The surface this binder covers is a small hydrophobic patch of isoleucine and phenylalanine on a helix, bordered by polar and mostly positively charged residues from helices and loops. It belongs to immunity protein 50 of a polymorphic toxin system from Paenibacillus sp. CF384. All structures and binding effects described here are predicted by computation, not measured.

Target sequence: MWVDCLDRNIFIKSLYREVPHLKDIRINGLSIKDEGNRVTLGFDMPYYAEFPPQKWSGLGYRLIFVEVDLFGIKELAIKSSKNTYRGDILIEKDDNHILNVKIEGAVNATIQAECGLIQRVSAY

Starting minibinder, 68 residues: GIRPVDLIRRDHDDVEDLLEAIYKRFGDEFNEDLMNEAVDEAKARNNGPFDFKEWKDLLIEKVEEDEQ

Modelled complex:
Amino acid sequence: MWVDCLDRNIFIKSLYREVPHLKDIRINGLSIKDEGNRVTLGFDMPYYAEFPPQKWSGLGYRLIFVEVDLFGIKELAIKSSKNTYRGDILIEKDDNHILNVKIEGAVNATIQAECGLIQRVSAY
Amino acid sequence: GIRPVDLIRRDHDDVEDLLEAIYKRFGDEFNEDLMNEAVDEAKARNNGPFDFKEWKDLLIEKVEEDEQ
Repeated sequence: MWVDCLDRNIFIKSLYREVPHLKDIRINGLSIKDEGNRVTLGFDMPYYAEFPPQKWSGLGYRLIFVEVDLFGIKELAIKSSKNTYRGDILIEKDDNHILNVKIEGAVNATIQAECGLIQRVSAY
Repeated sequence: GIRPVDLIRRDHDDVEDLLEAIYKRFGDEFNEDLMNEAVDEAKARNNGPFDFKEWKDLLIEKVEEDEQ
């Protein structure tokens, strides 16, 4: 679903029977880099891995952090009324293969990019 | 250089280990569609999550077909 819109999506698919929808997500950060050509979105998955790698066993991990990088930014708008960011994250491609990322909640954002990838998936 | 199938056939501990090797050596030039096709087949065969060994074996088959 949303993961199919992003490159480097195999590892996160190994953690879940079906990768969950991003509803009521804790957003760790949203950064604008490379003179606006790169946006980095960091967030927690709604719950821990259903099938964690064995090397994570016994380490006390409870959460999964995901970092998504977006490239070739065509539109970026961010509006926030709070200092604690939480919301729904929607990711889809349109008919022109443009990546559309929308955040709805305590922060509202609209990002259009040429492509995106999952840069990091880590437990904590 | 090394062919993708030869890298995949080496010893790897798990999904993350194999993926790190592929991305480090081939970056974005490796056909990720083959990896996703193998995920879909592994999940269908197990009626559930994909198994590393089964996914790797399926990926090898797809990479060999693509190289022919």

At the outset, the binder's Leu19, Met35, Val39, Phe50 and Trp55 gather around target Ile10. Binder Asn36 hydrogen-bonds to target Asn9 and Lys13. The binder's Asp14 and Glu16 form salt bridges with target Lys55, and its Asp28 pairs with target Arg8. Each mutant is built on, and compared with, the best design so far, called the incumbent.

Q: What happens with aspartate in place of Asn31, in a binder loop, and leucine in place of Val39, in helix 3?

A: The mutant ranks better and becomes the incumbent. Position 31 has no lasting contact with the target in either form. Val39 rests against target Ile10, whereas the longer leucine reaches Lys13 and Ser14. Binder Lys43 also gains hydrogen bonds to the backbone of target Lys13 and Tyr16, while binder Phe50 trades target Lys13 for Phe51. Leucine may fill this space better, but the two changes are not tested separately.

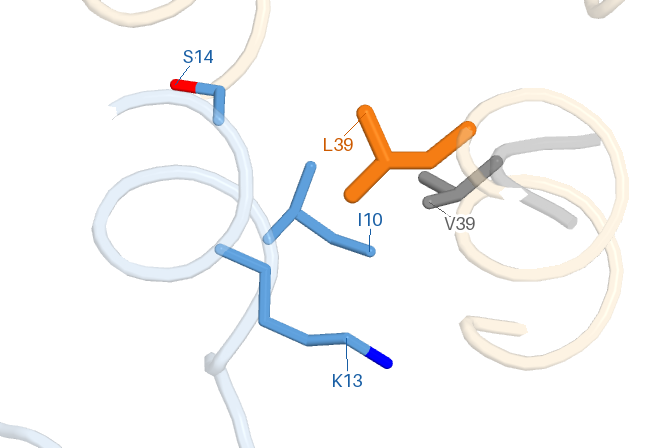
Leucine in place of Val39, with the old side chain gray, the new one orange, and target Ile10, Lys13 and Ser14 blue. Each close-up shows one of several predicted models, with close polar atoms joined by dashes; the description keeps to bonds found in a majority of the models.

Q: How does glutamine fare in place of the binder's Asn36, in helix 3?

A: Predicted affinity decreases, and the incumbent stays. Glutamine keeps the hydrogen bond to target Lys13 but loses the one to Asn9. Binder Glu32 also loses its bond to the backbone of target Arg8, and binder Trp55 leaves target Ile10. The amide group is the same, so the extra methylene probably sets it too far out to serve both partners.

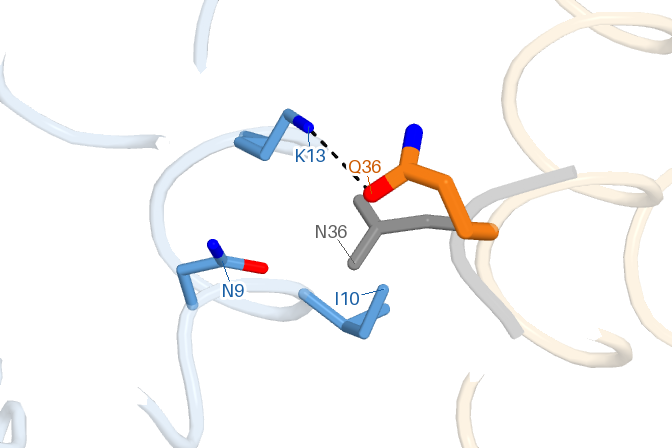
Glutamine in place of Asn36, beside target Asn9, Ile10 and Lys13.

Q: What about threonine in place of Asp14, in a binder loop, with glycine in place of Asp17, in helix 2?

A: Computed binding goes down sharply, and both changes are dropped. In the incumbent, each aspartate forms a salt bridge with target Lys55, and neither replacement keeps a steady hold on the target. Losing negative charge beside that lysine is a likely cause, although glycine may also loosen the helix.

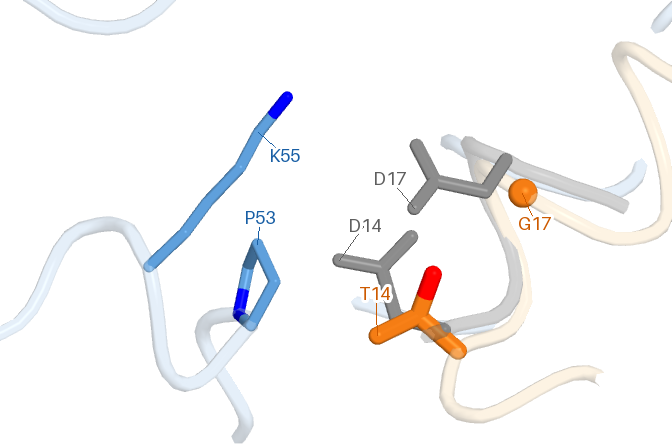
Threonine in place of Asp14 and glycine in place of Asp17, near target Pro53 and Lys55.

Q: What does tyrosine do in place of the binder's Asn36?

A: It is strongly disfavored by the calculation, so asparagine remains. Tyrosine lies against target Asn9 and Ile10 and still hydrogen-bonds to Asn9, but the bond to Lys13 is gone. Target Arg8 also loses its salt bridge with binder Asp28 and its backbone hydrogen bond with binder Glu32. The bulky ring seems to disturb this whole polar region.

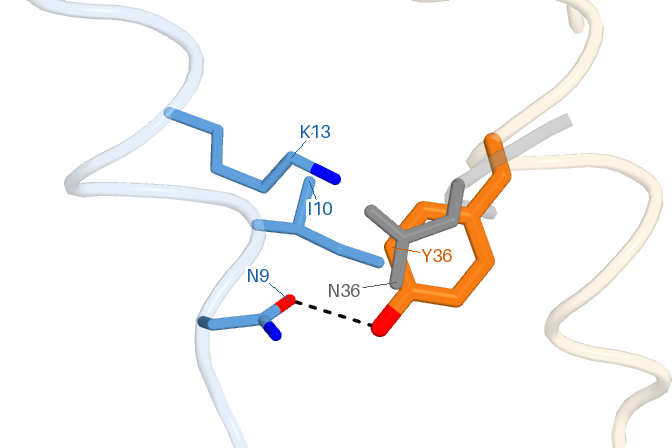
Tyrosine in place of Asn36, with target Asn9, Ile10 and Lys13.

Q: What follows from arginine in place of Lys43, in the binder's helix 3?

A: The mutant ranks about the same and is not adopted. Lysine hydrogen-bonds to the backbone of target Lys13, Tyr16 and Arg17, and arginine keeps the bonds to Lys13 and Tyr16. Both are long hydrogen-bond donors, which may let one stand in for the other in this design.

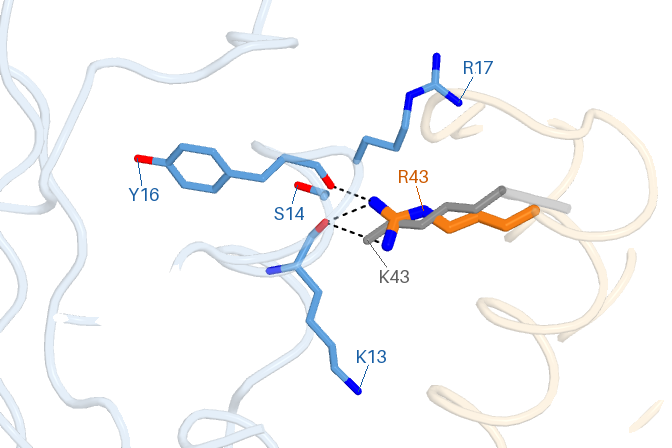
Arginine in place of Lys43, near target Lys13, Ser14, Tyr16 and Arg17.

Q: How does the binder respond to phenylalanine in place of its loop residue Asp14?

A: It is less likely to bind, by the model, and aspartate stays. The ring settles against target Pro53 and Lys55, but the salt bridge to Lys55 disappears, as does the contact between binder Val15 and target Ser14. A small acid apparently suits this charged spot better than a large nonpolar group.

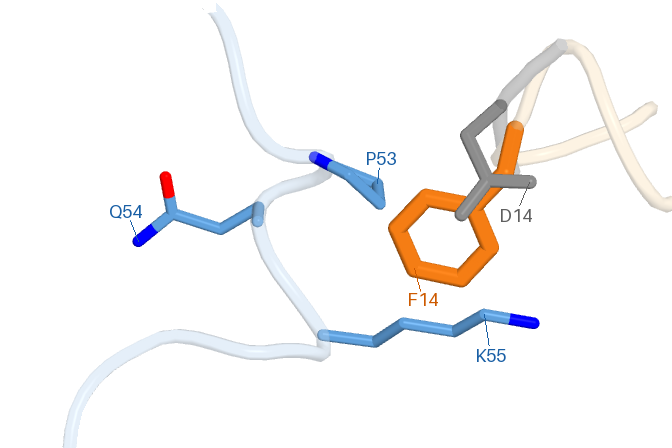
Phenylalanine in place of Asp14, beside target Pro53, Gln54 and Lys55.

Q: What is the effect of alanine in place of Gly48, in the binder loop after helix 3?

A: Predicted affinity is essentially unchanged, and the incumbent stands. The glycine backbone hydrogen-bonds to target Arg17, whereas alanine only grazes Arg17 and Phe51. That bond may be worth little, or the added methyl group may offset its loss.

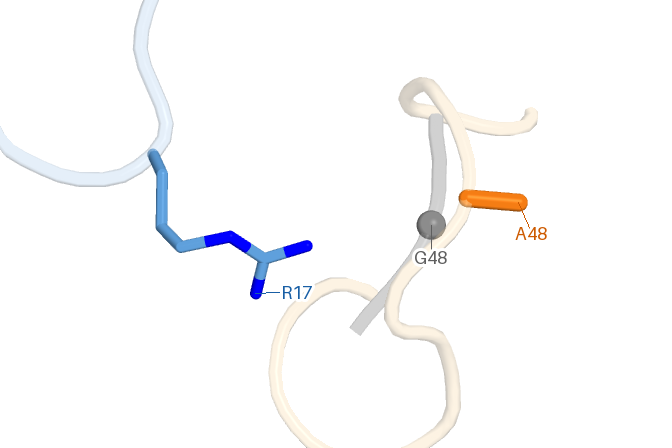
Alanine in place of Gly48, next to target Arg17.

Q: What happens when a binder charge is reversed, with glutamate in place of Lys43?

A: Computed binding holds about level, and lysine is retained. Glutamate cannot donate hydrogen bonds as lysine does to the backbone of target Lys13, Tyr16 and Arg17, and it finds no stable partner. Those bonds look important in the structure yet seem to contribute little, perhaps because water can replace them.

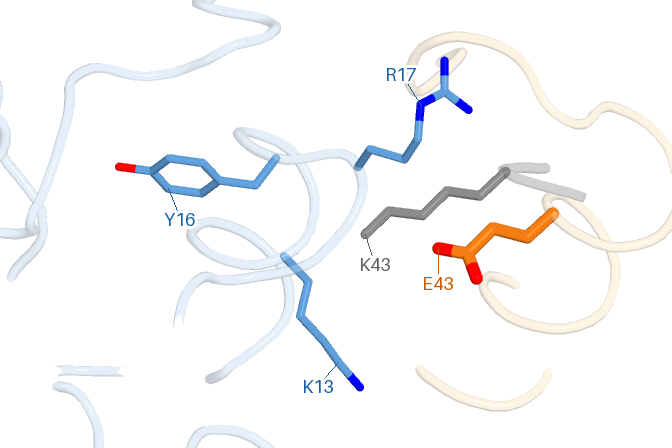
Glutamate in place of Lys43, with target Lys13, Tyr16 and Arg17.

Q: How does leucine fare in place of the binder's loop residue Phe50?

A: The calculation has no clear preference, so the incumbent remains. Phenylalanine sits against target Ser14 and Phe51, while leucine merely brushes Ser14. Binder Val15 loses its contacts with target Phe11 and Ser14, and binder Asp17 its salt bridge to target Lys55. Binder Asn47, however, engages target Arg17 more closely, which may compensate.

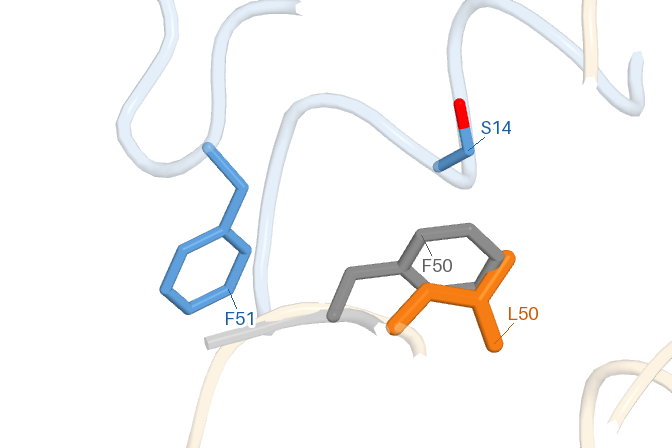
Leucine in place of Phe50, near target Ser14 and Phe51.

Q: What about leucine in place of Glu54, in the binder's helix 4?

A: Predicted affinity increases, and this mutant is the new incumbent. Neither residue makes steady contact with the target. Elsewhere, binder Val15, Asp17 and Phe50 let go of target Ser14, Lys55 and Phe51, respectively, so the contacts do not explain the gain. Leucine might stabilize the binder's own fold, but that is conjecture.

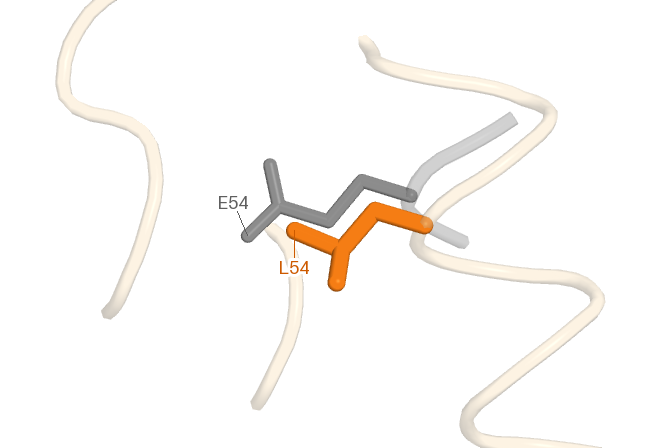
Leucine in place of Glu54, with no target residue close enough to be drawn.

Q: What does alanine do in place of Pro49, in the binder loop before helix 4?

A: It is favored by the calculation and carried forward. Alanine touches target Phe51 just as proline does, and no other contact shifts, leaving the reason unclear. Proline's ring restricts the backbone, so removing it may let the loop sit more comfortably.

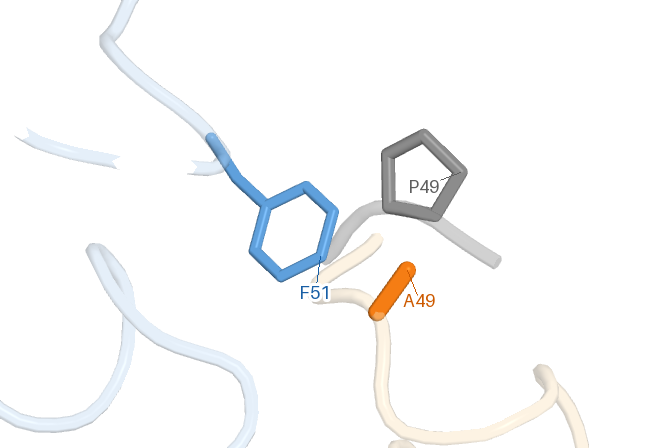
Alanine in place of Pro49, beside target Phe51.

Q: What follows from glutamine in place of Glu32 and isoleucine in place of Met35, both in the binder's helix 3?

A: The mutant ranks far worse and is set aside. Although Glu32 lies near the like charge of target Asp7, it leans on Arg8 and hydrogen-bonds to the backbone of Arg8 and Asn9. Glutamine keeps none of this. Isoleucine still meets target Ile10, but binder Trp55 no longer does, and binder Asn36 loses its bond to target Asn9. The carboxylate may be an anchor worth the repulsion, or branched isoleucine may displace its neighbors; the pair cannot tell us which.

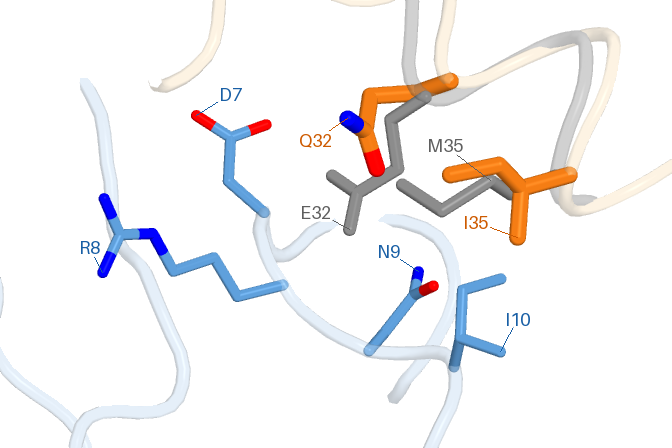
Glutamine in place of Glu32 and isoleucine in place of Met35, with target Asp7, Arg8, Asn9 and Ile10.

Q: How does the binder respond to valine in place of Trp55, in helix 4?

A: Computed binding goes down, so tryptophan stays. Its large ring reaches target Ile10, while valine falls short. Binder Glu32 also loses part of its hold on target Arg8 and Asn9. A new salt bridge from binder Asp40 to target Lys13 apparently cannot make up for the thinner hydrophobic cover.

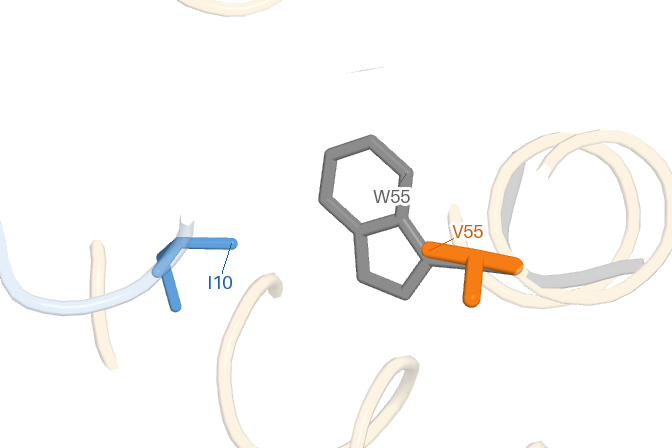
Valine in place of Trp55, with target Ile10.

Q: What does arginine in place of Lys43 do now that the incumbent carries Ala49 and Leu54?

A: This time predicted affinity decreases, and lysine is kept. Both side chains hydrogen-bond to the backbone of target Lys13 and Tyr16, and the only new contact is between binder Asp14 and target Lys55. Nothing there accounts for the drop. A change that is neutral in one design need not be neutral in a close relative.

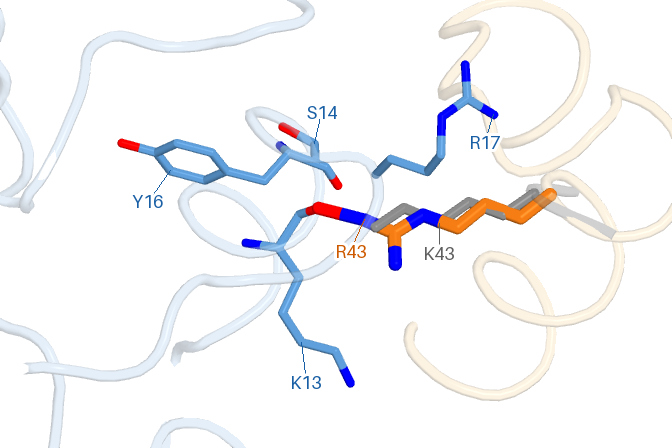
Arginine in place of Lys43, alongside target Lys13, Ser14, Tyr16 and Arg17.

Q: What happens in the binder's helix 3 with phenylalanine in place of Asn36 and valine back in place of Leu39?

A: The mutant is much less likely to bind, by the model, and is discarded. Phenylalanine lies against target Asn9 and Ile10 but cannot make asparagine's hydrogen bonds. Leu39 spans target Ile10 and Lys13 in the incumbent, whereas valine reaches only Ile10. Binder Glu32 again loses part of its grip. Either change could be responsible, though the result agrees with the other replacements of Asn36.

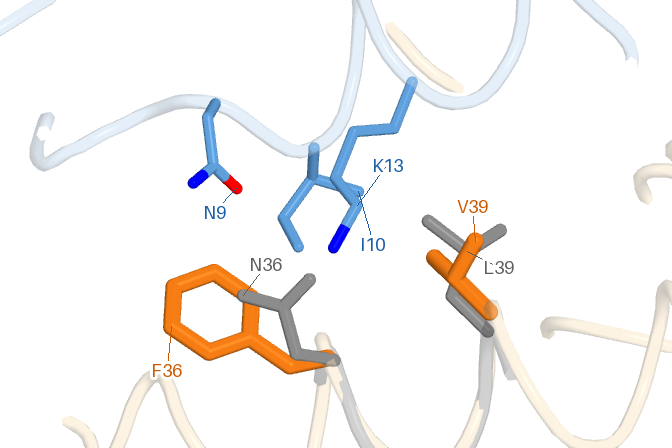
Phenylalanine in place of Asn36 and valine in place of Leu39, near target Asn9, Ile10 and Lys13.

Q: What about aspartate in place of Glu16, in the binder's helix 2, with glutamine in place of its loop residue Gly48?

A: The ranking hardly moves, and the incumbent stands. The shorter acid preserves both the contact with target Phe11 and the salt bridge to Lys55, although binder Asp14 loses its own bridge and meets target Pro53. Glutamine rests against target Arg17, which glycine only skims. Small gains and losses may cancel.

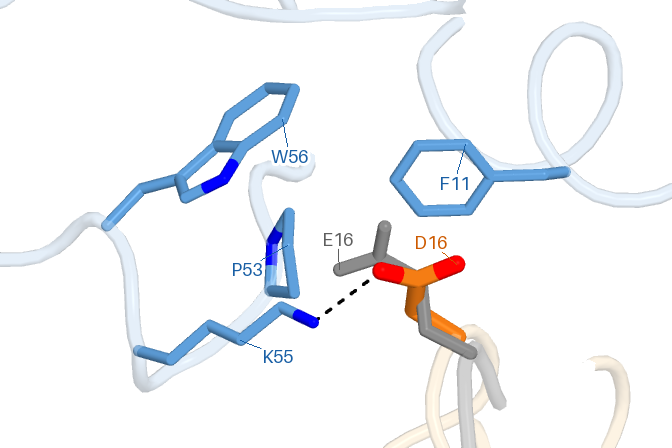
Aspartate in place of Glu16, with target Phe11, Pro53, Lys55 and Trp56.

The best design overall has aspartate in place of Asn31, leucine in place of Val39, alanine in place of Pro49 and leucine in place of Glu54. It ranks far better than the start, and its interface is predicted with confidence.

Final sequence: GIRPVDLIRRDHDDVEDLLEAIYKRFGDEFDEDLMNEALDEAKARNNGAFDFKLWKDLLIEKVEEDEQ

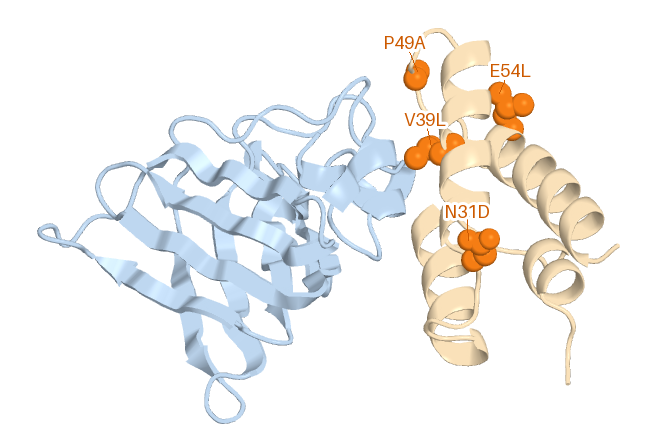
The whole final complex, with the target pale blue, the binder pale orange and side chains that differ from the start as orange spheres.

The predictions favor a binder that covers target Ile10 and Phe11 with hydrophobic side chains, here Val15, Leu19, Met35, Leu39 and a large ring at Trp55. Beside that cover they favor a precise polar fit: the short amide of binder Asn36 between target Asn9 and Lys13, and probably the carboxylate of binder Glu32 against the backbone of target Arg8 and Asn9. Acids complement the positive rim, with binder Asp14 and an acid at position 16 facing target Lys55, and binder Asp28 facing target Arg8.

On the binder, the calculation also prefers alanine at 49 and leucine at 54, for reasons the contacts do not reveal. Positions 48 and 50 tolerate the changes tried, while lysine is the safest choice at 43. The predictions argue against longer or aromatic side chains at 36, removing the charge at 14, shrinking Trp55, and replacing Glu32 and Met35 together.